User: The target is a bacterial HTH-type transcriptional regulator.

Target sequence: MDSLHPAKREMIEAGGRTAQSFGLSRLLGQIYTLLYLNKGALSLDAIAESLGVSKASVSIACRQLESWGAVKRSWVKGDRRDYYVAETDFRRILGNGLLGSVLKKLDSAKVQIERSLGLLESRAGDSEDAEFLRDRLKEAEEFRNKISRLLDNPIVRTLL

Starting minibinder: MERIKALYIRILTLNATPEDSDEFRDIYDALSPEEVEEMKEIAVALTTKALRGYMKNYLPLFN

Backbone model:
Amino acid sequence: MDSLHPAKREMIEAGGRTAQSFGLSRLLGQIYTLLYLNKGALSLDAIAESLGVSKASVSIACRQLESWGAVKRSWVKGDRRDYYVAETDFRRILGNGLLGSVLKKLDSAKVQIERSLGLLESRAGDSEDAEFLRDRLKEAEEFRNKISRLLDNPIVRTLL
Amino acid sequence: MERIKALYIRILTLNATPEDSDEFRDIYDALSPEEVEEMKEIAVALTTKALRGYMKNYLPLFN
Repeated sequence: MDSLHPAKREMIEAGGRTAQSFGLSRLLGQIYTLLYLNKGALSLDAIAESLGVSKASVSIACRQLESWGAVKRSWVKGDRRDYYVAETDFRRILGNGLLGSVLKKLDSAKVQIERSLGLLESRAGDSEDAEFLRDRLKEAEEFRNKISRLLDNPIVRTLL
Repeated sequence: MERIKALYIRILTLNATPEDSDEFRDIYDALSPEEVEEMKEIAVALTTKALRGYMKNYLPLFN
């Protein structure tokens, strides 16, 4: 903390302590609070300078916050650096966190379904057990694909 | 706001026609900045509800 307004610095320290009280890293709370109180986005370099920590630590923490929907990437025209802004709408944070969980489960399910179907097809059985398993795996595949189409819809992507 | 919500629900249930999507975009483009933010909050709520419904029916397959 170097040239920050004293009130902002006090809040950033409090944000760090709050994160620790929930079992999270102090840095996560400090970054979120810094971004929440900042007018506009900050680059990784600016965040690191403001908090007096390494850019590498900030990068890791920002990716974690982004995965929770607590911060969003932003762009500055003519500047290729990654910029971050805090998500201030708590309902959006909750929704993005749920979306991220669903996407992760869909990726895991895709790998598991493809592997299982491949094994089942290589063992090409007509047994009642093999047919039941194939039917359930196809149902799972259809469900996964349905959710994927929903989440790829341009209107849905724009609003979320 | 009621019409655009209904159109969004049709999108979420995969029942929207191309005409429904065109109407959604027309209404959305005419919204005030405050209404846009309201619609985004509504979209999060509706999408979350839809996903919970889907996950309830298929959760064992994803664990």

Reply: Every structure and outcome here is predicted by a model, and none has been measured.

User: The first candidate changes binder Thr47, which rests against target Leu160, to Ile. Does it bind more poorly, as my colleague thinks?

Reply: Yes, predicted binding is weaker. The model cannot place this candidate reliably, so its contacts are unknown. Ile may be too bulky here.

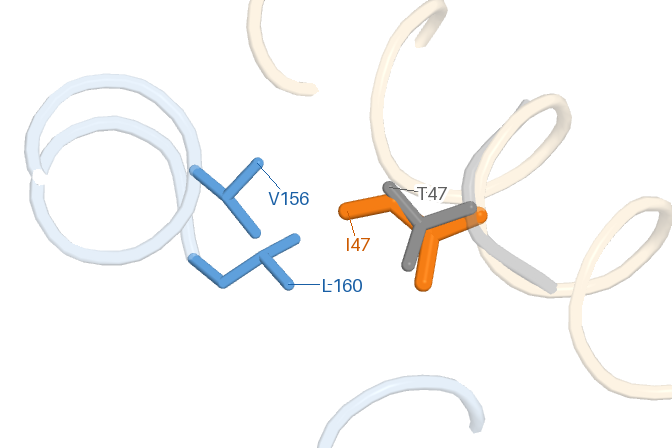
Thr47 to Ile is overlaid on the earlier pose near Val156 and Leu160, with the old side chain gray, the new one orange and target residues blue. Throughout, dashed lines are the polar contacts of just the one model drawn; the text goes by what most predictions agree on, which may be fewer bonds.

User: Binder Tyr58 touches target Phe143. Is Tyr58 to Phe bad news for binding?

Reply: It is predicted to be neither good nor bad, so the starting design stays. Phe still meets target Phe143, suggesting that the hydroxyl is dispensable.

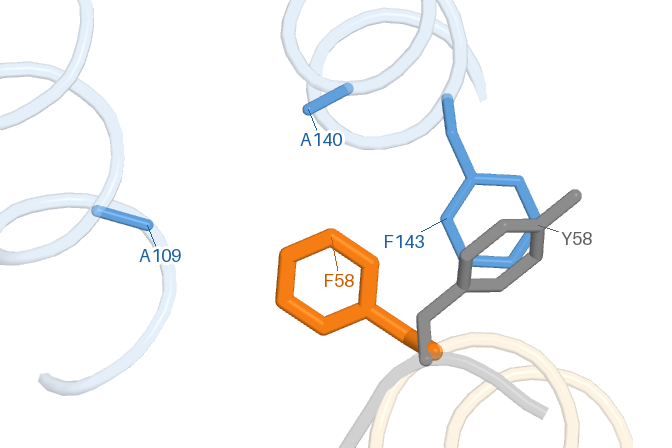
Tyr58 to Phe is shown with target Ala109, Ala140 and Phe143.

User: Predict how Leu14 to Tyr with Phe24 to Lys affects complex formation.

Reply: Binder Leu14, in a loop, touches target Lys146 and Leu150, while Phe24, in the binder's second helix, meets target Ile155 and Leu159. Complex formation is predicted to be strongly disfavoured, and no reliable pose emerges. A charge against greasy residues could be costly, as could the larger Tyr.

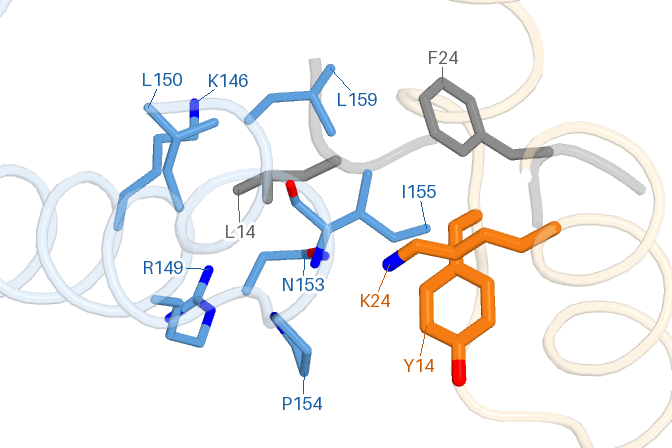
Leu14 to Tyr and Phe24 to Lys are overlaid near target Lys146, Leu150, Ile155 and Leu159.

User: My colleague expects Lys40 to Ala with Tyr54 to Ser to weaken binding. Is that so?

Reply: In the binder's third helix, Lys40 lies near the like charge of target Arg92, and Tyr54 contacts target Phe143, Lys146 and Ile147. Yes, predicted binding is far weaker, with no dependable placement. Losing the ring probably outweighs any relief of repulsion, though neither mutation is isolated.

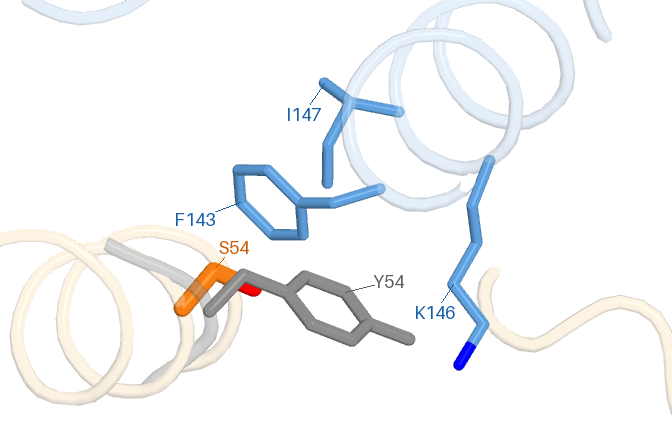
Tyr54 to Ser is overlaid near target Phe143, Lys146 and Ile147.

User: Binder Lys49 has no steady partner, and Met55 only grazes target Phe143. Is Lys49 to Met with Met55 to Glu bad news?

Reply: No, the prediction is good news, and this becomes the running best. Met49 lies against target Thr18 and Phe22, while Glu55 forms a hydrogen bond to target Ser101 and a salt bridge with Lys105. The pose shifts, bringing binder Ile9, Leu12 and Thr13 onto target Phe22. Covering that ring and pairing the charges may both help.

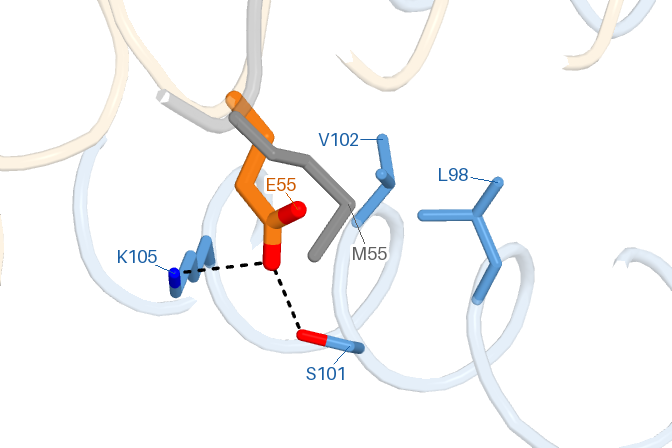
Met55 to Glu is shown in the new pose with target Leu98, Ser101, Val102 and Lys105.

User: Binder Ala50 touches target Phe22, and binder Lys56 brushes target Leu24, Gln64 and Trp68. Predict the outcome of Ala50 to Val with Lys56 to Glu.

Reply: Complex formation is predicted to be strongly disfavoured. Val50 keeps target Phe22 and Glu56 meets target Trp68, but binder Leu12 loses Phe22. Crowding at that ring or the charge reversal could be responsible.

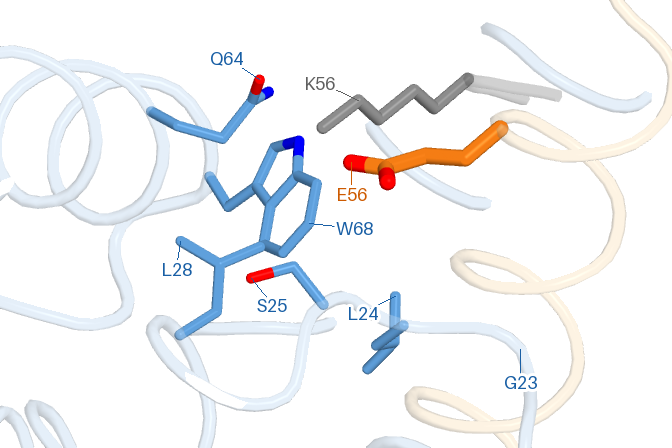
Lys56 to Glu is shown with target Leu24, Leu28, Gln64 and Trp68.

User: Does Tyr58 to His, beside target Phe143, bind more poorly than the running best, as my colleague believes?

Reply: No, computed binding is comparable, and Tyr stays. His keeps the same contact, so various rings seem acceptable.

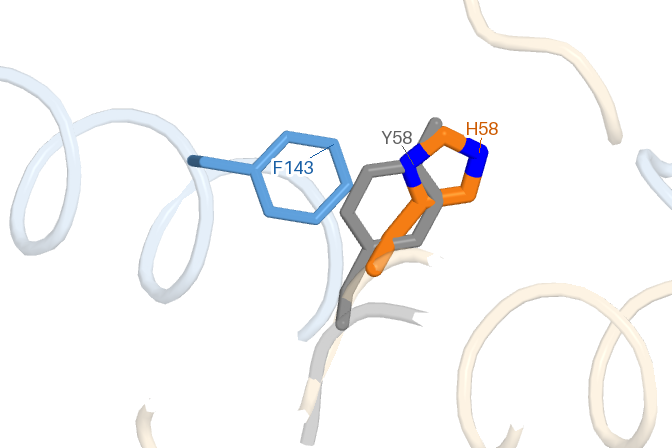
Tyr58 to His is shown with target Phe143.

User: Binder Tyr54 now contacts target Phe143 and Ile147. Is Tyr54 to Leu bad news?

Reply: Neither good nor bad in the prediction, so it is not kept. Leu retains only target Ile147, while binder Leu51 gains target Leu99 and binder Leu12 loses target Leu150. A sizeable hydrophobic side chain may be enough here.

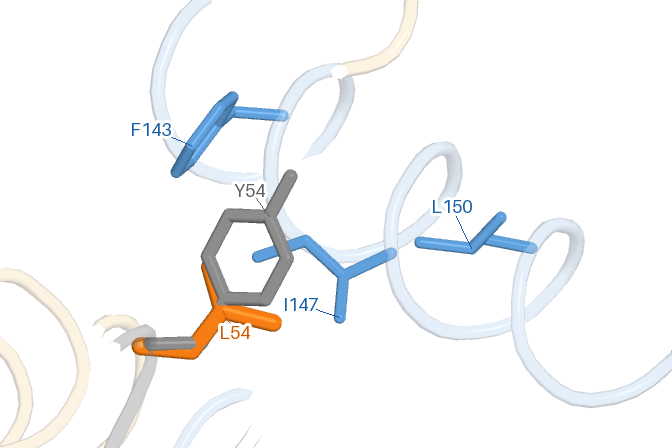
Tyr54 to Leu is shown with target Phe143, Ile147 and Leu150.

User: Predict the effect of Leu12 to Phe with Asn57 to Phe.

Reply: Leu12, in the binder's first helix, touches target Phe22 and Leu150, and Asn57 hydrogen-bonds to the backbone of target Gly23. Complex formation is predicted to be disfavoured. Phe12 keeps only Leu150, Phe57 merely skims target Ser67, and binder Thr13, Leu14 and Phe24 lose contacts. The missing hydrogen bond and disturbed packing are both plausible causes.

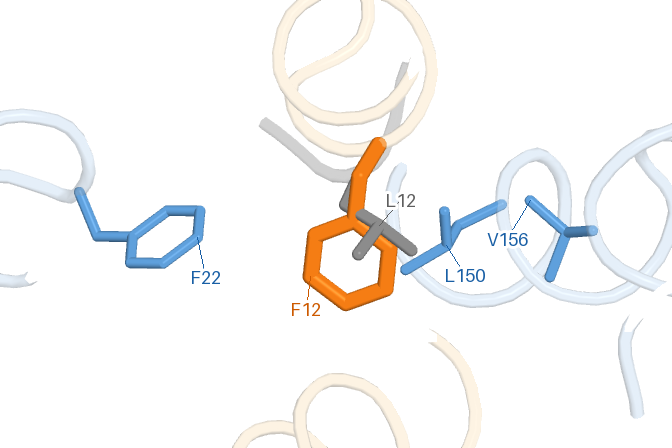
Leu12 to Phe is shown with target Phe22, Leu150 and Val156.

User: Binder Tyr58 still touches target Phe143, and binder Pro60 has no lasting contact. My colleague suspects Tyr58 to Phe with Pro60 to Ser weakens binding. Does it?

Reply: No, predicted binding is stronger, making this the running best. Phe58 nestles among target Ala140, Phe143, Arg144 and Ile147, while Ser60 finds no steady partner. Removing proline may relax the helix and let the ring settle. Phe alone is neutral in the starting design, but the background differs, so the credit remains uncertain.

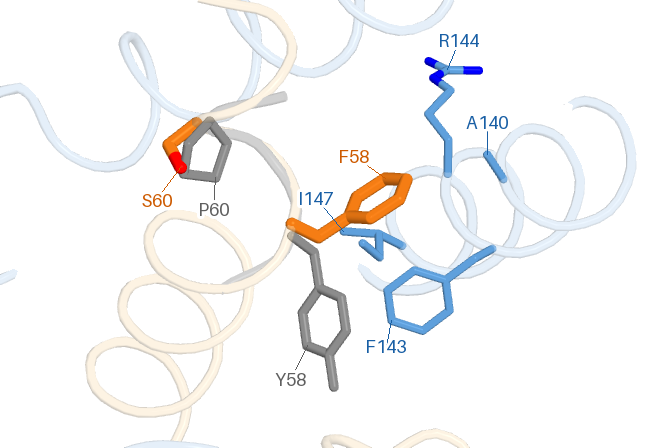
Tyr58 to Phe and Pro60 to Ser are shown with target Ala140, Phe143, Arg144 and Ile147.

User: Binder Ala43 and Ala50 sit against target Leu159 and Phe22, respectively. Is Ala43 to Lys with Ala50 to Met bad news?

Reply: Yes, very bad news for predicted binding. The model settles on no trustworthy arrangement, perhaps because one or both sites lack room for a long side chain.

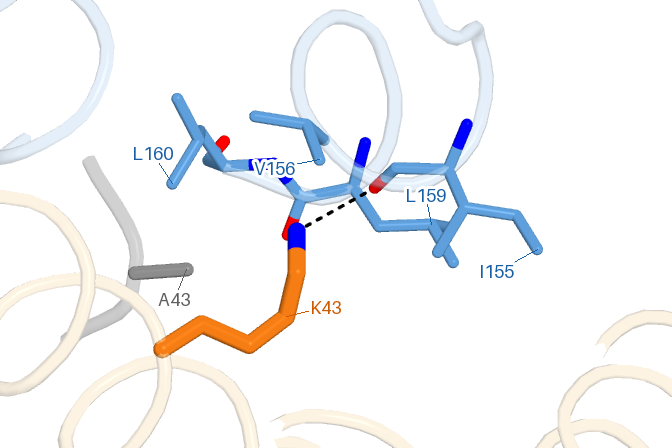
Ala43 to Lys is shown with target Ile155, Val156, Leu159 and Leu160.

User: Predict what Met49 to Ile with Phe62 to Asn does to the complex.

Reply: Met49 touches target Thr18 and Phe22. Phe62, near the binder's end, lies on target Ala109, Gln112 and Ile113, with a backbone hydrogen bond to Ser108. Complex formation is predicted to be strongly disfavoured, and the pose is uncertain. Asn gives up a large hydrophobic surface, and branched Ile may fit less well than flexible Met.

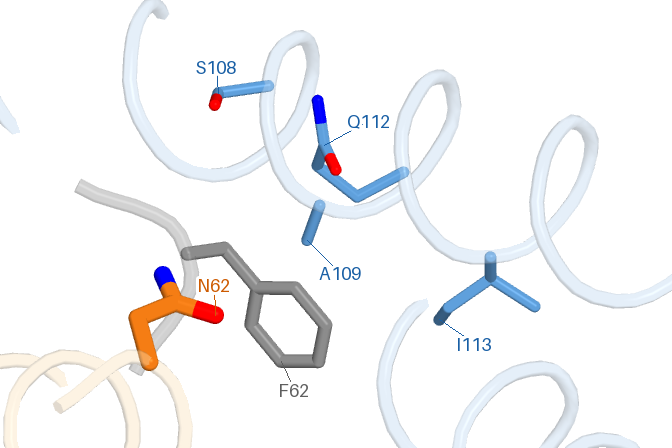
Phe62 to Asn is overlaid near target Ser108, Ala109, Gln112 and Ile113.

User: Binder Thr47 still meets target Leu160. Does Thr47 to Ile weaken the present running best, as my colleague thinks?

Reply: Yes, modelled binding is far weaker, again without a reliable pose. A loss in both backgrounds suggests that Thr's smaller size or its hydroxyl matters.

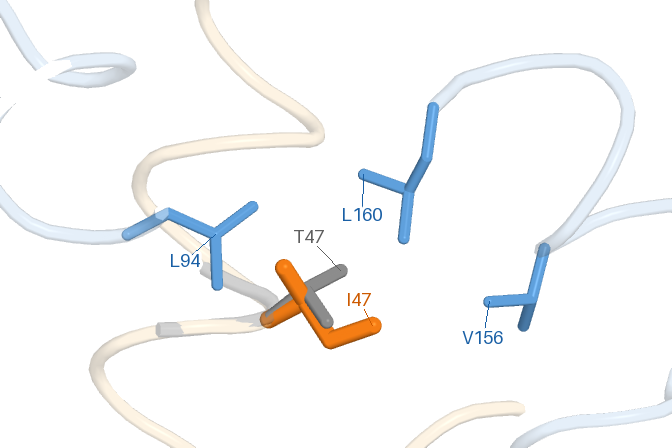
Thr47 to Ile is overlaid near target Leu94, Val156 and Leu160.

User: Is Ala50 to Val on its own, against target Phe22, bad news?

Reply: Yes, the prediction is very bad news, and the binder cannot be placed with confidence. This mutation is enough to do harm alone, probably because the fit against that ring leaves little room beyond a methyl group.

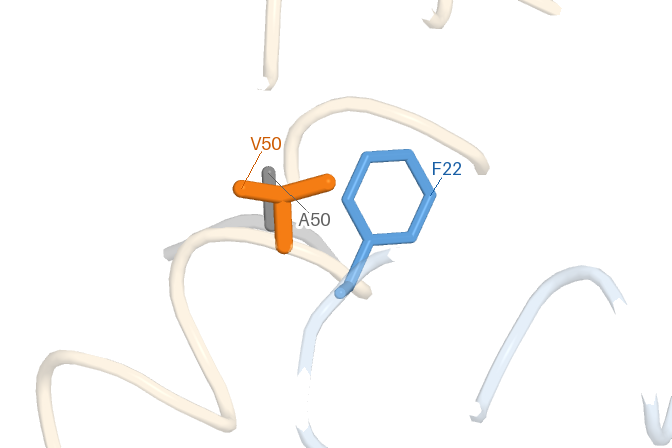
Ala50 to Val is overlaid near target Phe22.

User: Binder Ala45 touches target Phe90, and binder Arg52 lies against target Leu24, Trp68 and Leu98. Predict the outcome of Ala45 to Ile with Arg52 to Lys.

Reply: Complex formation is predicted to be strongly disfavoured. Ile45 keeps its partner, but Lys52 retains only target Trp68, and binder Met49 loses target Thr18. Lys may cover this hydrophobic patch poorly, or Ile may nudge the helix away.

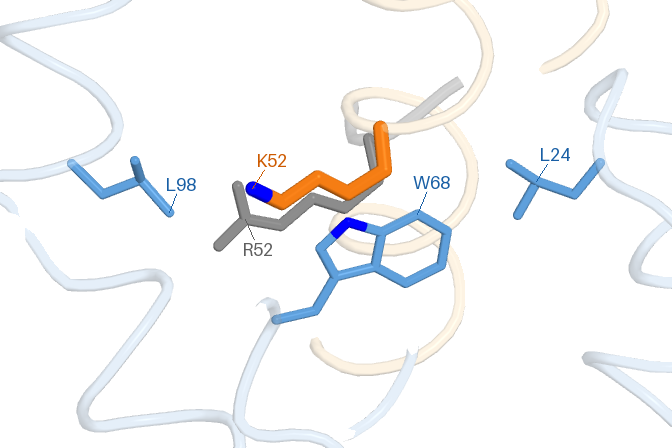
Arg52 to Lys is shown with target Leu24, Trp68 and Leu98.

User: My colleague expects poorer binding from Arg52 to Met, at that same patch. Is that true?

Reply: No, predicted binding is far stronger, and this becomes the running best. Met keeps target Leu24, Trp68 and Leu98, probably without the cost of burying a charge. Binder Thr48 gains target Phe90, and binder Glu55 moves its hydrogen bond from target Ser101 to Trp68 while also meeting Val102.

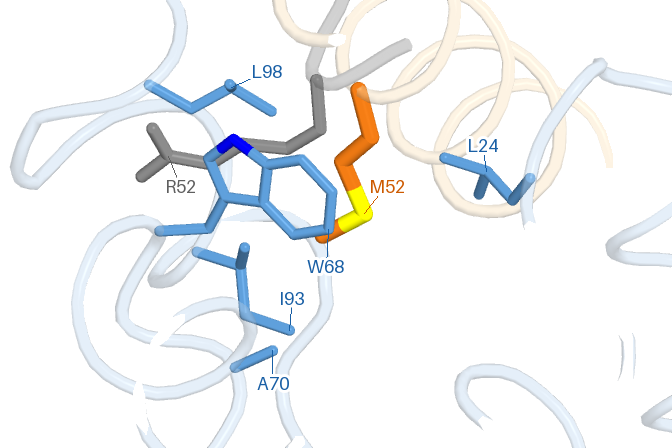
Arg52 to Met is shown with target Leu24, Trp68, Ala70, Ile93 and Leu98.

User: Binder Ile11 rests on target Ile155, which binder Ser21 only just reaches. Is Ile11 to His with Ser21 to Trp bad news?

Reply: Yes, it is bad news for predicted binding. His11 hydrogen-bonds to the backbone of target Leu150 and touches Asn153 and Val156. Trp21 meets target Asn153 and Ile155, but binder Tyr8 loses Ile155. The new contacts may not repay the disturbance to hydrophobic packing.

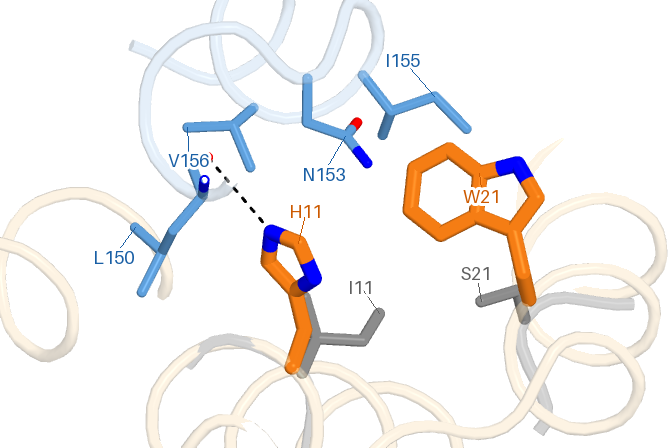
Ile11 to His and Ser21 to Trp are shown with target Leu150, Asn153, Ile155 and Val156.

User: Which candidate is best overall?

Reply: The one carrying Lys49 to Met, Arg52 to Met, Met55 to Glu, Tyr58 to Phe and Pro60 to Ser. It is predicted to bind far better than the start, with a confidently modelled interface.

Its sequence: MERIKALYIRILTLNATPEDSDEFRDIYDALSPEEVEEMKEIAVALTTMALMGYEKNFLSLFN

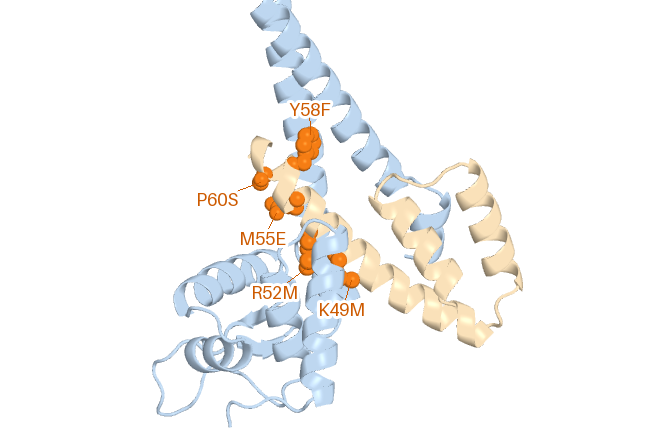
The final complex shows the target in pale blue, the binder in pale orange and the mutated side chains as orange spheres.

User: What does this target want from a binder?

Reply: The predictions favour a broad hydrophobic face, built mainly on the binder's third helix. The clearest gain is uncharged, flexible Met52 against target Leu24, Trp68 and Leu98. Binder Met49, a small Ala50 and the first helix surround target Phe22. Binder Tyr54 and Phe58 cover target Phe143 and Ile147, with Leu tolerated at 54 and other rings at 58, while binder Phe62 reaches target Ala109 and Ile113. Binder Tyr8 and Phe24 cover target Ile155 and Leu159.

The favoured polar residues have specific partners: binder Glu55 with target Lys105 and Trp68, and binder Asn57 with the backbone of target Gly23.

The predictions argue against Ile at binder position 47 and enlarging Ala50. Less certainly, since the evidence comes from paired mutations, they also discourage Lys at 24 or 43 and small polar replacements for the rings at 54 and 62.